The site on this transposase-like protein from Petrotoga sibirica posed a problem of mixed chemistry. Its helices presented greasy methionine, leucine and phenylalanine side chains among charged and polar ones, so a nanobody had to cover hydrocarbon without leaving buried polar groups unpaired. Every structure and change in binding described here was computed, and none was measured.

Target sequence: MPKRRFTPEEKMNIVLEGLRGDIKKAEICRQYNIYPSDLQRWTDQFMNGGLEGLKANGNKPKEDPRIKELEDQVKKLEKTIVDLSIENQILKKKWTRPVRLS

Starting nanobody: EVQLVESGGGLVQAGGSLRLSCAASGSISGALFLGWYRQAPGKQRVVVASISRDGRTAYSNSVKGRFTISRDNAKNTVYLQMNSLKPEDTAVYYCWLVDSSRQAYWGQGTQVTVSS

Co-folded model of the target and the binder:
């Protein structure tokens, strides 16, 4: 959970900044004081329903020790996947730009 | 890579209207989302409107009923019709696009100034 509440409009702005890739997602998370899993969750919500998708709270985790442990594992893996996916997109964007010898 | 160029900004009196245009360098028919956001000096960016690939629109509460987003896929252009403008609408307006690879783009923006 992020330390403060964000409006859907704020979440969408943060998501778009992350999808653009001009600023590292880790720095975005630092600036807004959010976890990478928060940014990933908001990105998924946006992709499913745009601004309206960001008004949803998503699925609430149920209280079960095994579920929480698995969610923590998933959270760590999601952070890694998000970081790698974004770095790949940034590198792919740089490498798919026209190569200019001059 | 998609380049976006906004136009149509300017100075207008309160109560007036403007139409912003956003020309894309490539086809927008495959884009997952298109939209507009704005940023006033010293403020955070605020999403204004979005339109999905299948034409569904959404608006922030501050502009609902006054602004209309539309798209023309044949011209690769997104529009924002702004009616009943207020001084608080004064900002730089940016067009944005999210492509099918989840890559976002936005342009350099166009200044809209609403005088009282």
């Amino acid at each position: 959970m992020p330390k403060r509440r964000f409006t859907p409009e704020e979440k969408m702005n943060i998501v778009l900044e992350g999808l653009r890739g001009d600023i590292k997602k880790a720095e975005i998370c630092r600036q807004y004081n959010i976890y990478p899993s928060d940014l990933q969750r908001w990105t998924d919500q946006f992709m499913n329903g745009g601004l309206e998708g960001l008004k949803a709270n998503g699925n609430k985790p149920k209280e079960d020790p095994r579920i929480k442990e698995l969610e923590d594992q998933v959270k760590k893996l999601e952070k890694t996947i998000v970081d790698l996916s974004i770095e790949n997109q940034i590198l792919k964007k740089k490498w798919t730009r026209p190569v200019r010898l001059s | 890579e998609v380049q976006l160029v906004e136009s149509g900004g300017g100075l207008v009196q309160a109560g007036g209207s403007l139409r912003l245009s956003c020309a894309a360098s490539g086809s927008i028919s495959g884009a997952l989302f298109l939209g507009w956001y704005r940023q006033a000096p010293g403020k955070q960016r605020v999403v204004v409107a979005s339109i999905s690939r299948d034409g569904r629109t959404a608006y922030s509460n501050s502009v609902k009923g006054r602004f209309t987003i539309s798209r023309d896929n044949a011209k690769n252009t997104v529009y924002l019709q702004m009616n009943s403008l207020k001084p608080e609408d004064t900002a730089v307006y940016y067009c944005w696009l999210v492509d099918s690879s989840r890559q976002a783009y936005w342009g350099q923006g166009t200044q809209v100034t609403v005088s009282s």

Residues were numbered sequentially along each chain, not by an antibody scheme.

The first mutant was Ala104→Pro in CDR3. The alanine had rested against the target's Leu19 and Arg20 and shared a backbone hydrogen bond with Leu19. Proline ranked worse, and the model could not place the nanobody with confidence. Proline lacks a backbone NH and restricts the chain, either of which could have spoiled this close approach.

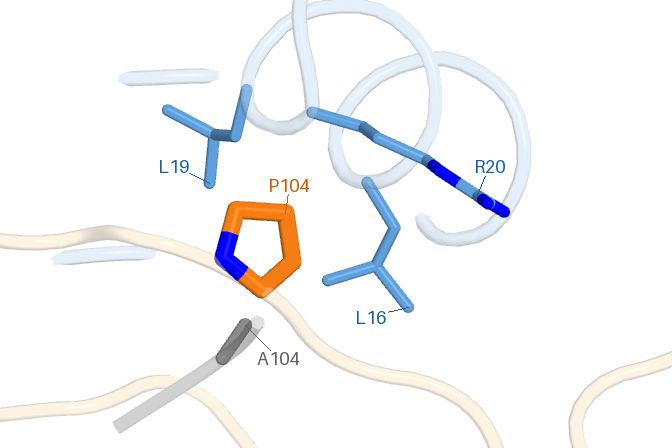
Ala104→Pro beside target Leu16, Leu19 and Arg20, with the old side chain gray, the new one orange and the target's residues blue. Here and below, any dashes link polar atoms that lie close in one sampled model; the text counts only contacts that most of the models share.

Phe33→Asp, in CDR1, replaced a ring that lay over target Phe46, Gly49 and Gly50. The mutant came out behind in the prediction, with no reliable binding mode. A short, charged side chain probably covered this uncharged patch poorly.

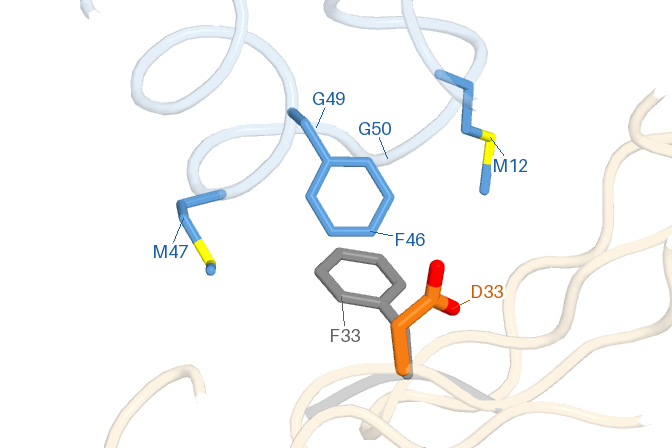
Phe33→Asp laid onto the earlier pose, near target Phe46, Gly49 and Gly50.

Ser101→Arg changed a CDR3 residue that had no lasting contact with the target. Computed binding stayed about level. The arginine found no partner either, and the starting design was kept.

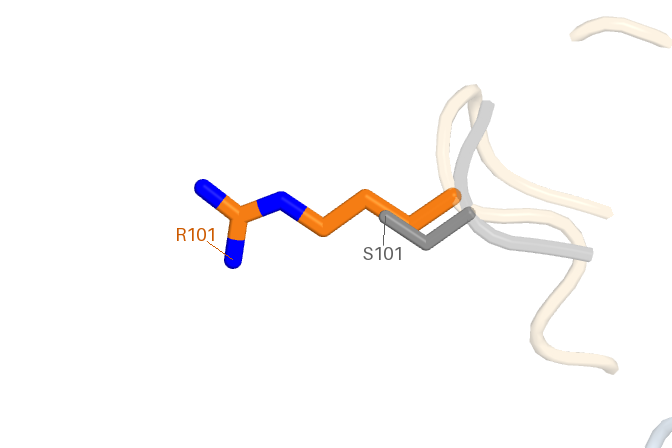
Ser101→Arg, with no target residue close enough to be drawn.

In CDR2, Ser50→Asn lengthened a side chain that only grazed target Met12 and Leu51. This was expected to enhance affinity, and the mutant became the best design so far. The asparagine packed against Met12 and hydrogen-bonded to the Leu51 backbone, apparently filling space that serine had left open.

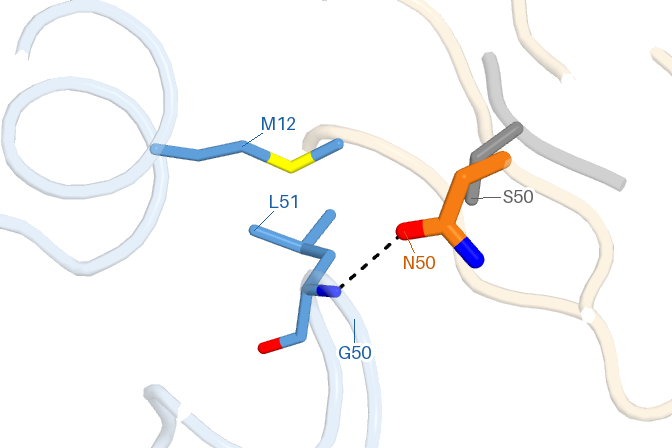
Ser50→Asn beside target Met12, Gly50 and Leu51.

The next mutant combined Asn50→Ser, Arg56→Thr and Ala58→Val, all in CDR2. Asn50 had held target Met12 and Leu51, Arg56 had brushed Asn48, and Ala58 had sat against Leu51 and Glu52. The combination ranked far worse and gave no dependable pose. Giving up the asparagine likely contributed, and valine may have crowded the target, but the effects could not be separated.

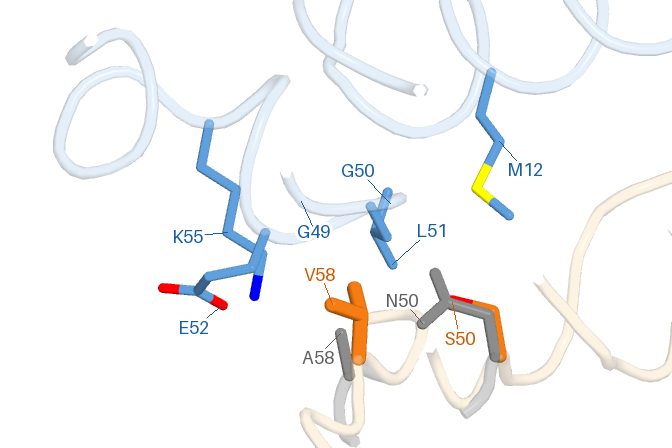
Ala58→Val and Asn50→Ser laid onto the earlier pose, near target Met12, Leu51 and Glu52.

Leu32→Gln altered a CDR1 residue at the fringe of target Met47. By the model, this mutant was more likely to bind, and it was carried forward with Asn50. Glutamine packed against Met47 and hydrogen-bonded to its backbone, which leucine's side chain cannot do. Elsewhere, the binder's Val47 met target Glu9, its Val98 packed against Met47, and its Arg102 formed a salt bridge with Asp44, so part of the gain may have come from better overall seating.

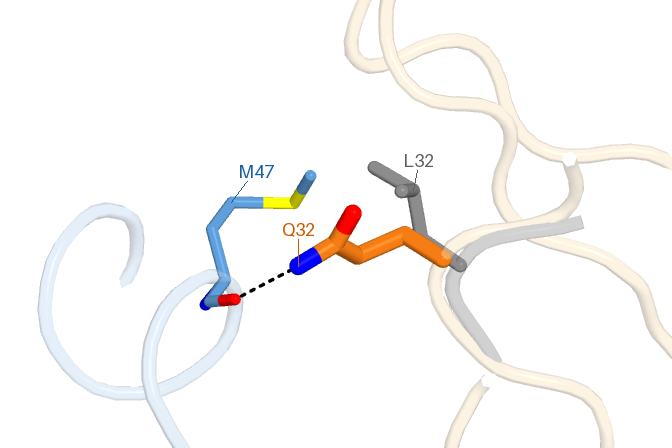
Leu32→Gln beside target Met47.

Asn50→Trp put a large ring where the amide had contacted target Met12 and the Leu51 backbone. Computed binding went down sharply, and no convincing complex emerged. The space was probably too tight for an indole.

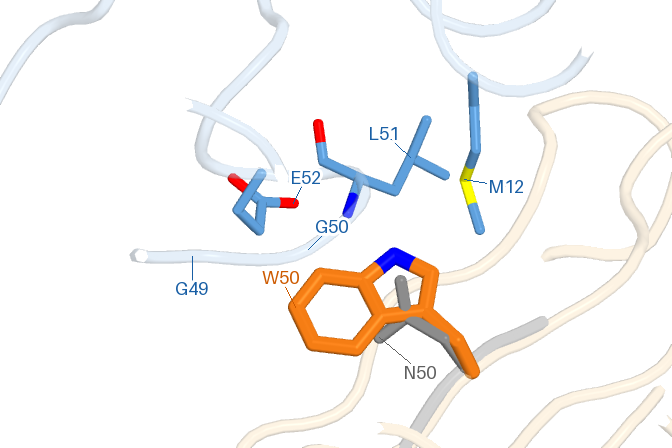
Asn50→Trp laid onto the earlier pose, near target Met12, Gly50 and Leu51.

Trp96→Leu shrank a CDR3 residue that spanned target Met12, Leu16 and Phe46. The mutant fell far behind in the prediction, its placement uncertain. Leucine is also hydrophobic, but presumably too small to bridge this cluster.

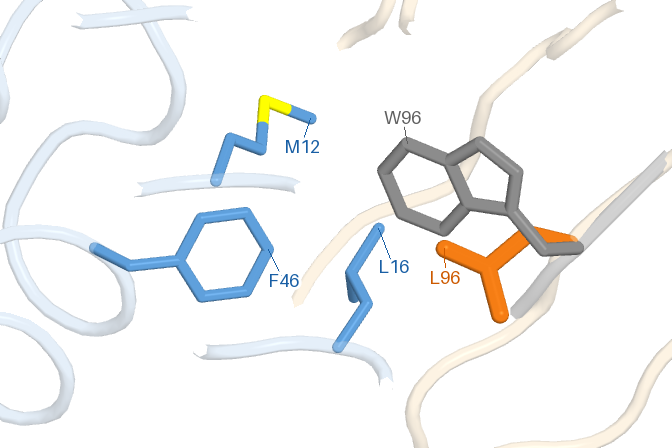
Trp96→Leu laid onto the earlier pose, near target Met12, Leu16 and Phe46.

Ala104→Gly removed the methyl group from the residue lying against target Leu19 and Arg20. This was expected to reduce affinity greatly, and the model settled on no clear pose. Glycine can still make backbone hydrogen bonds, so lost packing or a looser loop was the likelier cause.

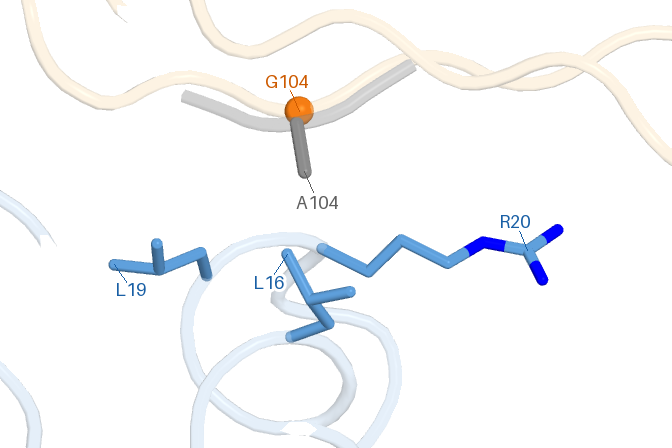
Ala104→Gly laid onto the earlier pose, near target Leu16, Leu19 and Arg20.

Asn50→Asp kept the shape of the side chain that touched target Met12 and bonded to the Leu51 backbone, but gave it a charge. The mutant ranked far worse and could not be positioned reliably. Aspartate cannot donate a hydrogen bond to a backbone carbonyl, and burying it beside methionine was probably costly.

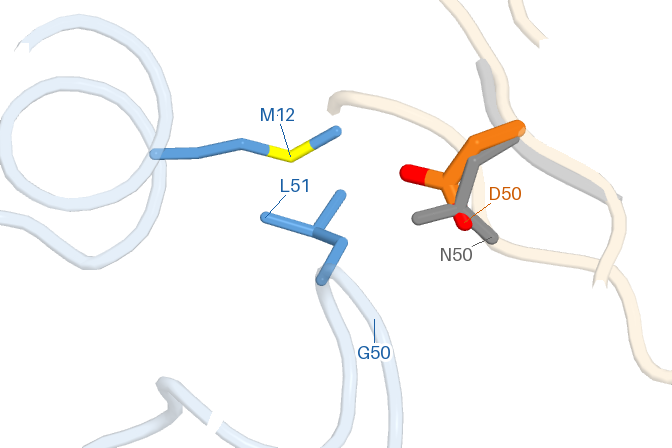
Asn50→Asp laid onto the earlier pose, near target Met12, Gly50 and Leu51.

Arg102→Tyr replaced the CDR3 residue that paired with target Asp44 and leaned on Met47. The model made this mutant much less likely to bind and offered no trustworthy complex. Tyrosine could supply packing surface but no positive charge, which suggested that the salt bridge mattered.

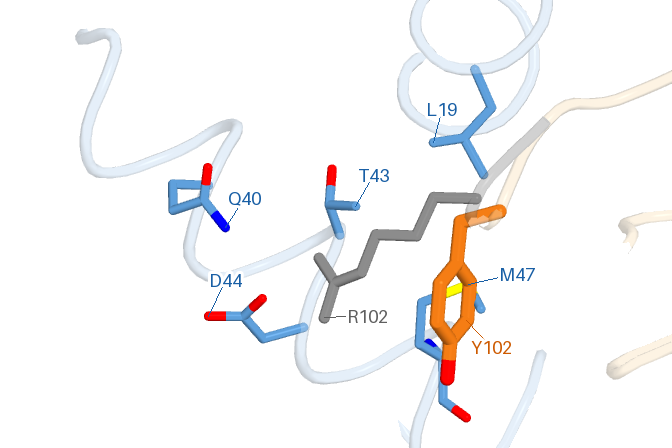
Arg102→Tyr laid onto the earlier pose, near target Thr43, Asp44 and Met47.

Ala104→Trp added bulk at the contact with target Leu19 and Arg20. Computed binding dropped steeply, again without a well-defined pose. Taken with proline and glycine, this pointed to a snug spot suited to a small side chain on an ordinary backbone.

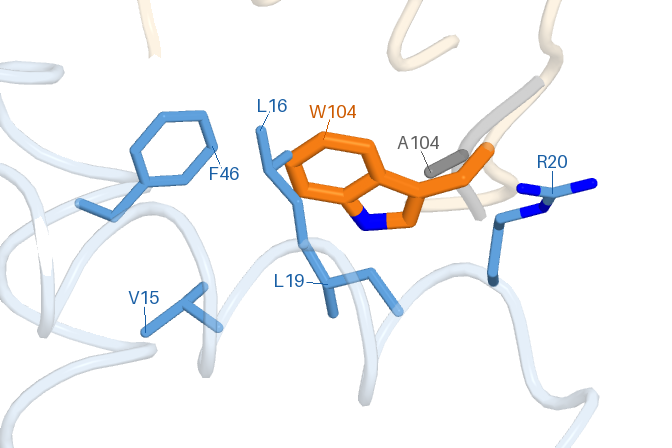
Ala104→Trp laid onto the earlier pose, near target Leu16, Leu19 and Arg20.

Phe33→Ser took away a ring that by then covered target Phe46, Met47, Gly49 and Gly50. The mutant came out far behind in the prediction. Serine kept only the Phe46 contact and seemed too short to replace the lost packing with anything else.

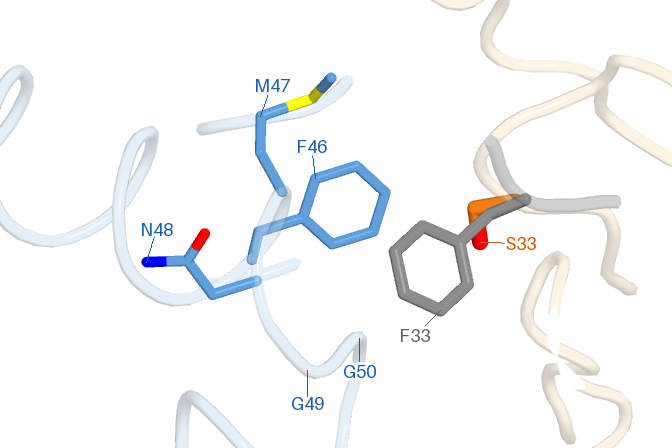
Phe33→Ser beside target Phe46, Met47, Gly49 and Gly50.

Val98→Met lengthened a CDR3 side chain nestled among target Leu19, Phe46 and Met47. It ranked far worse, leaving the binding mode unresolved. Compact, branched valine may have fitted a shallow recess that methionine overfilled.

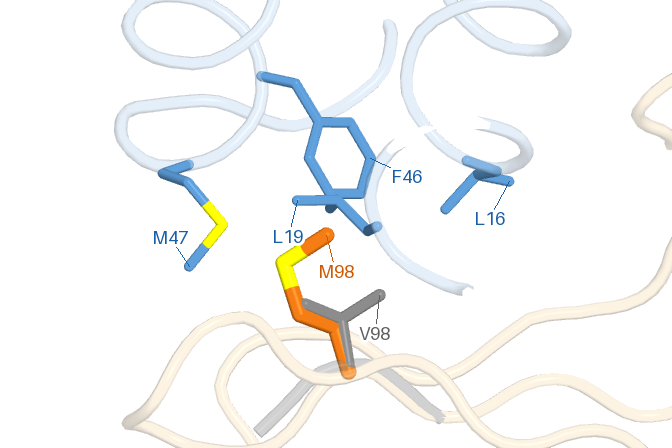
Val98→Met laid onto the earlier pose, near target Leu19, Phe46 and Met47.

Phe33→Gln, Tyr59→Phe and Asp99→Ser were made together. Phe33 had covered target Phe46, Met47 and the two glycines, while Tyr59 in CDR2 had only skimmed Leu51, and Asp99 in CDR3 had only skimmed Met47. Computed binding went up, and all three mutations passed into the best design so far.

Gln33 stayed against target Phe46 and hydrogen-bonded to the backbones of Phe46 and Met47, whereas Phe59 and Ser99 remained peripheral. The binder's Asn50 now packed against target Gly50, and its Arg56 bonded to the Asn48 backbone, although its Gln103 and Ala104 lost their hydrogen bonds to the backbone at Leu19 and Arg20. A long neutral amide plausibly reached groups that aspartate and serine could not, but no mutant isolated its share of the gain.

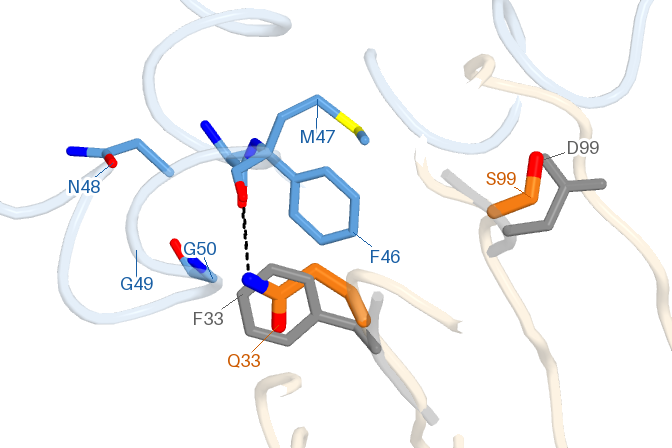
Phe33→Gln and Asp99→Ser near target Phe46, Met47 and Gly50.

Another mutant carried Gln32→Leu, Asn50→Ser and Ser99→Thr. Gln32 had bonded to the backbone of target Met47, Asn50 had engaged Gly50 and Leu51, and Ser99 had lightly touched Met47. Together these mutations were expected to reduce affinity substantially. Leu32 kept the packing without the hydrogen bond, Ser50 kept the Leu51 bond without the Gly50 packing, and Thr99 stayed marginal. The binder's Gln33 also lost both backbone bonds while gaining contact with Gly50, so the CDR1 hydrogen bonds may have depended on one another.

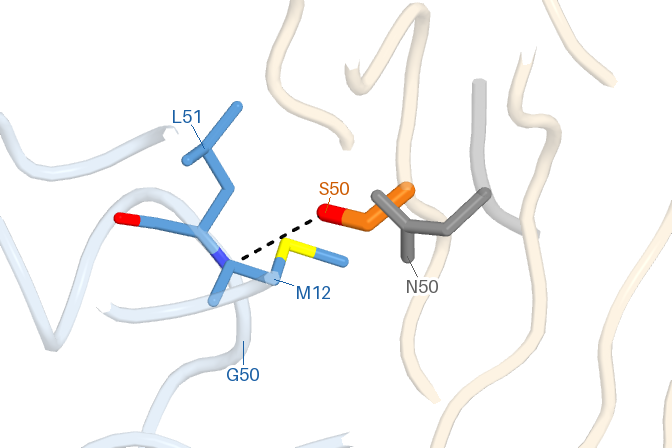
Asn50→Ser, one of the combined mutations, beside target Met12, Gly50 and Leu51.

Ser100→Gln extended a CDR3 residue at the edge of target Met47. The ranking was essentially unchanged. Glutamine made the same glancing contact and added no hydrogen bond, so it was not adopted.

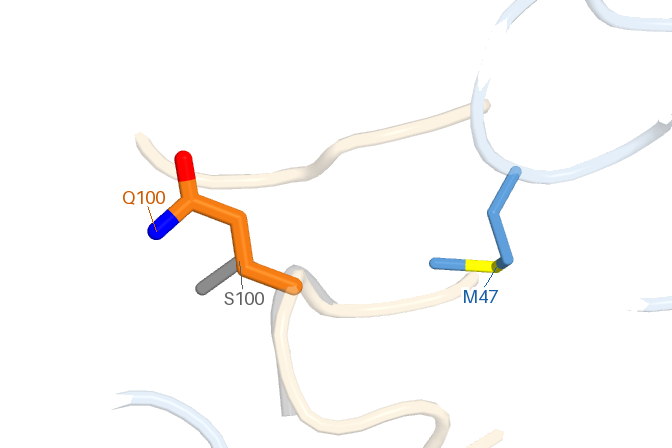
Ser100→Gln beside target Met47.

Asn50→Ser was then made alone, at the residue that packed against target Gly50 and bonded to the Leu51 backbone. The mutant ranked worse. Serine retained the bond but lost the packing, suggesting that asparagine's fuller fit counted too. The binder's Gln33 picked up Gly50, its Ala104 regained the Leu19 hydrogen bond, and its Arg45 moved away from the like charge of target Arg20, yet these did not compensate. The loss was smaller than when Gln32→Leu and Ser99→Thr came with it, implying that one or both had added to that penalty.

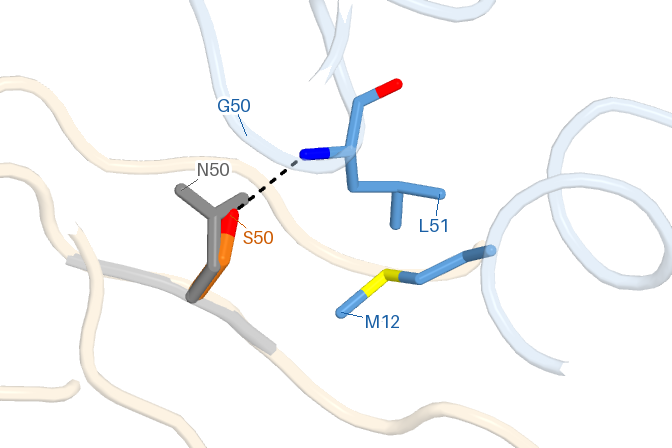
Asn50→Ser alone, beside target Met12, Gly50 and Leu51.

The best design overall carried Leu32→Gln, Phe33→Gln, Ser50→Asn, Tyr59→Phe and Asp99→Ser. It ranked far better than the start, although its predicted interface was only moderately confident.

Final nanobody: EVQLVESGGGLVQAGGSLRLSCAASGSISGAQQLGWYRQAPGKQRVVVANISRDGRTAFSNSVKGRFTISRDNAKNTVYLQMNSLKPEDTAVYYCWLVSSSRQAYWGQGTQVTVSS

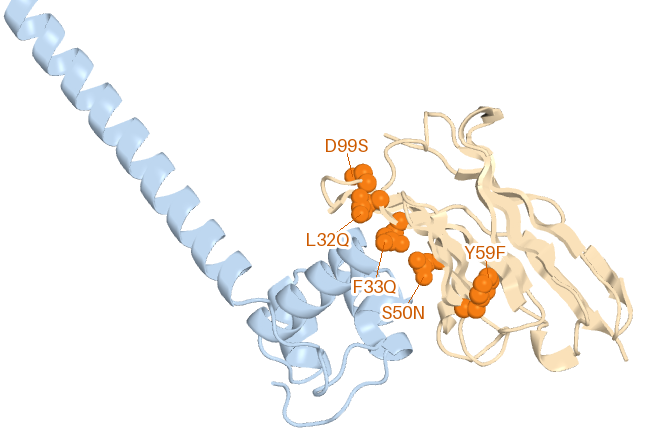
The final complex, with the target pale blue, the binder pale orange and the side chains that differ from the start as orange spheres.

The predictions favored a closely fitted hydrophobic core bordered by neutral hydrogen-bonding groups. In the core, the binder's Trp96 provided a broad ring across target Met12, Leu16 and Phe46, its compact Val98 fitted among Leu19, Phe46 and Met47, and its small Ala104 sat against Leu19. At the border, amides suited the target's accessible backbone: Gln32 at Met47, Asn50 at Leu51 and, with less direct evidence, Gln33 at Phe46 and Met47. The binder's Arg102 supplied a positive charge for target Asp44.

The model disfavored acidic or very short side chains at binder positions 33 and 50, bulky rings at 50 and 104, glycine or proline at 104, leucine at 96, methionine at 98 and the uncharged tyrosine at 102. The mutations tried at 100 and 101, which had little or no contact with the target, made no appreciable difference to predicted binding.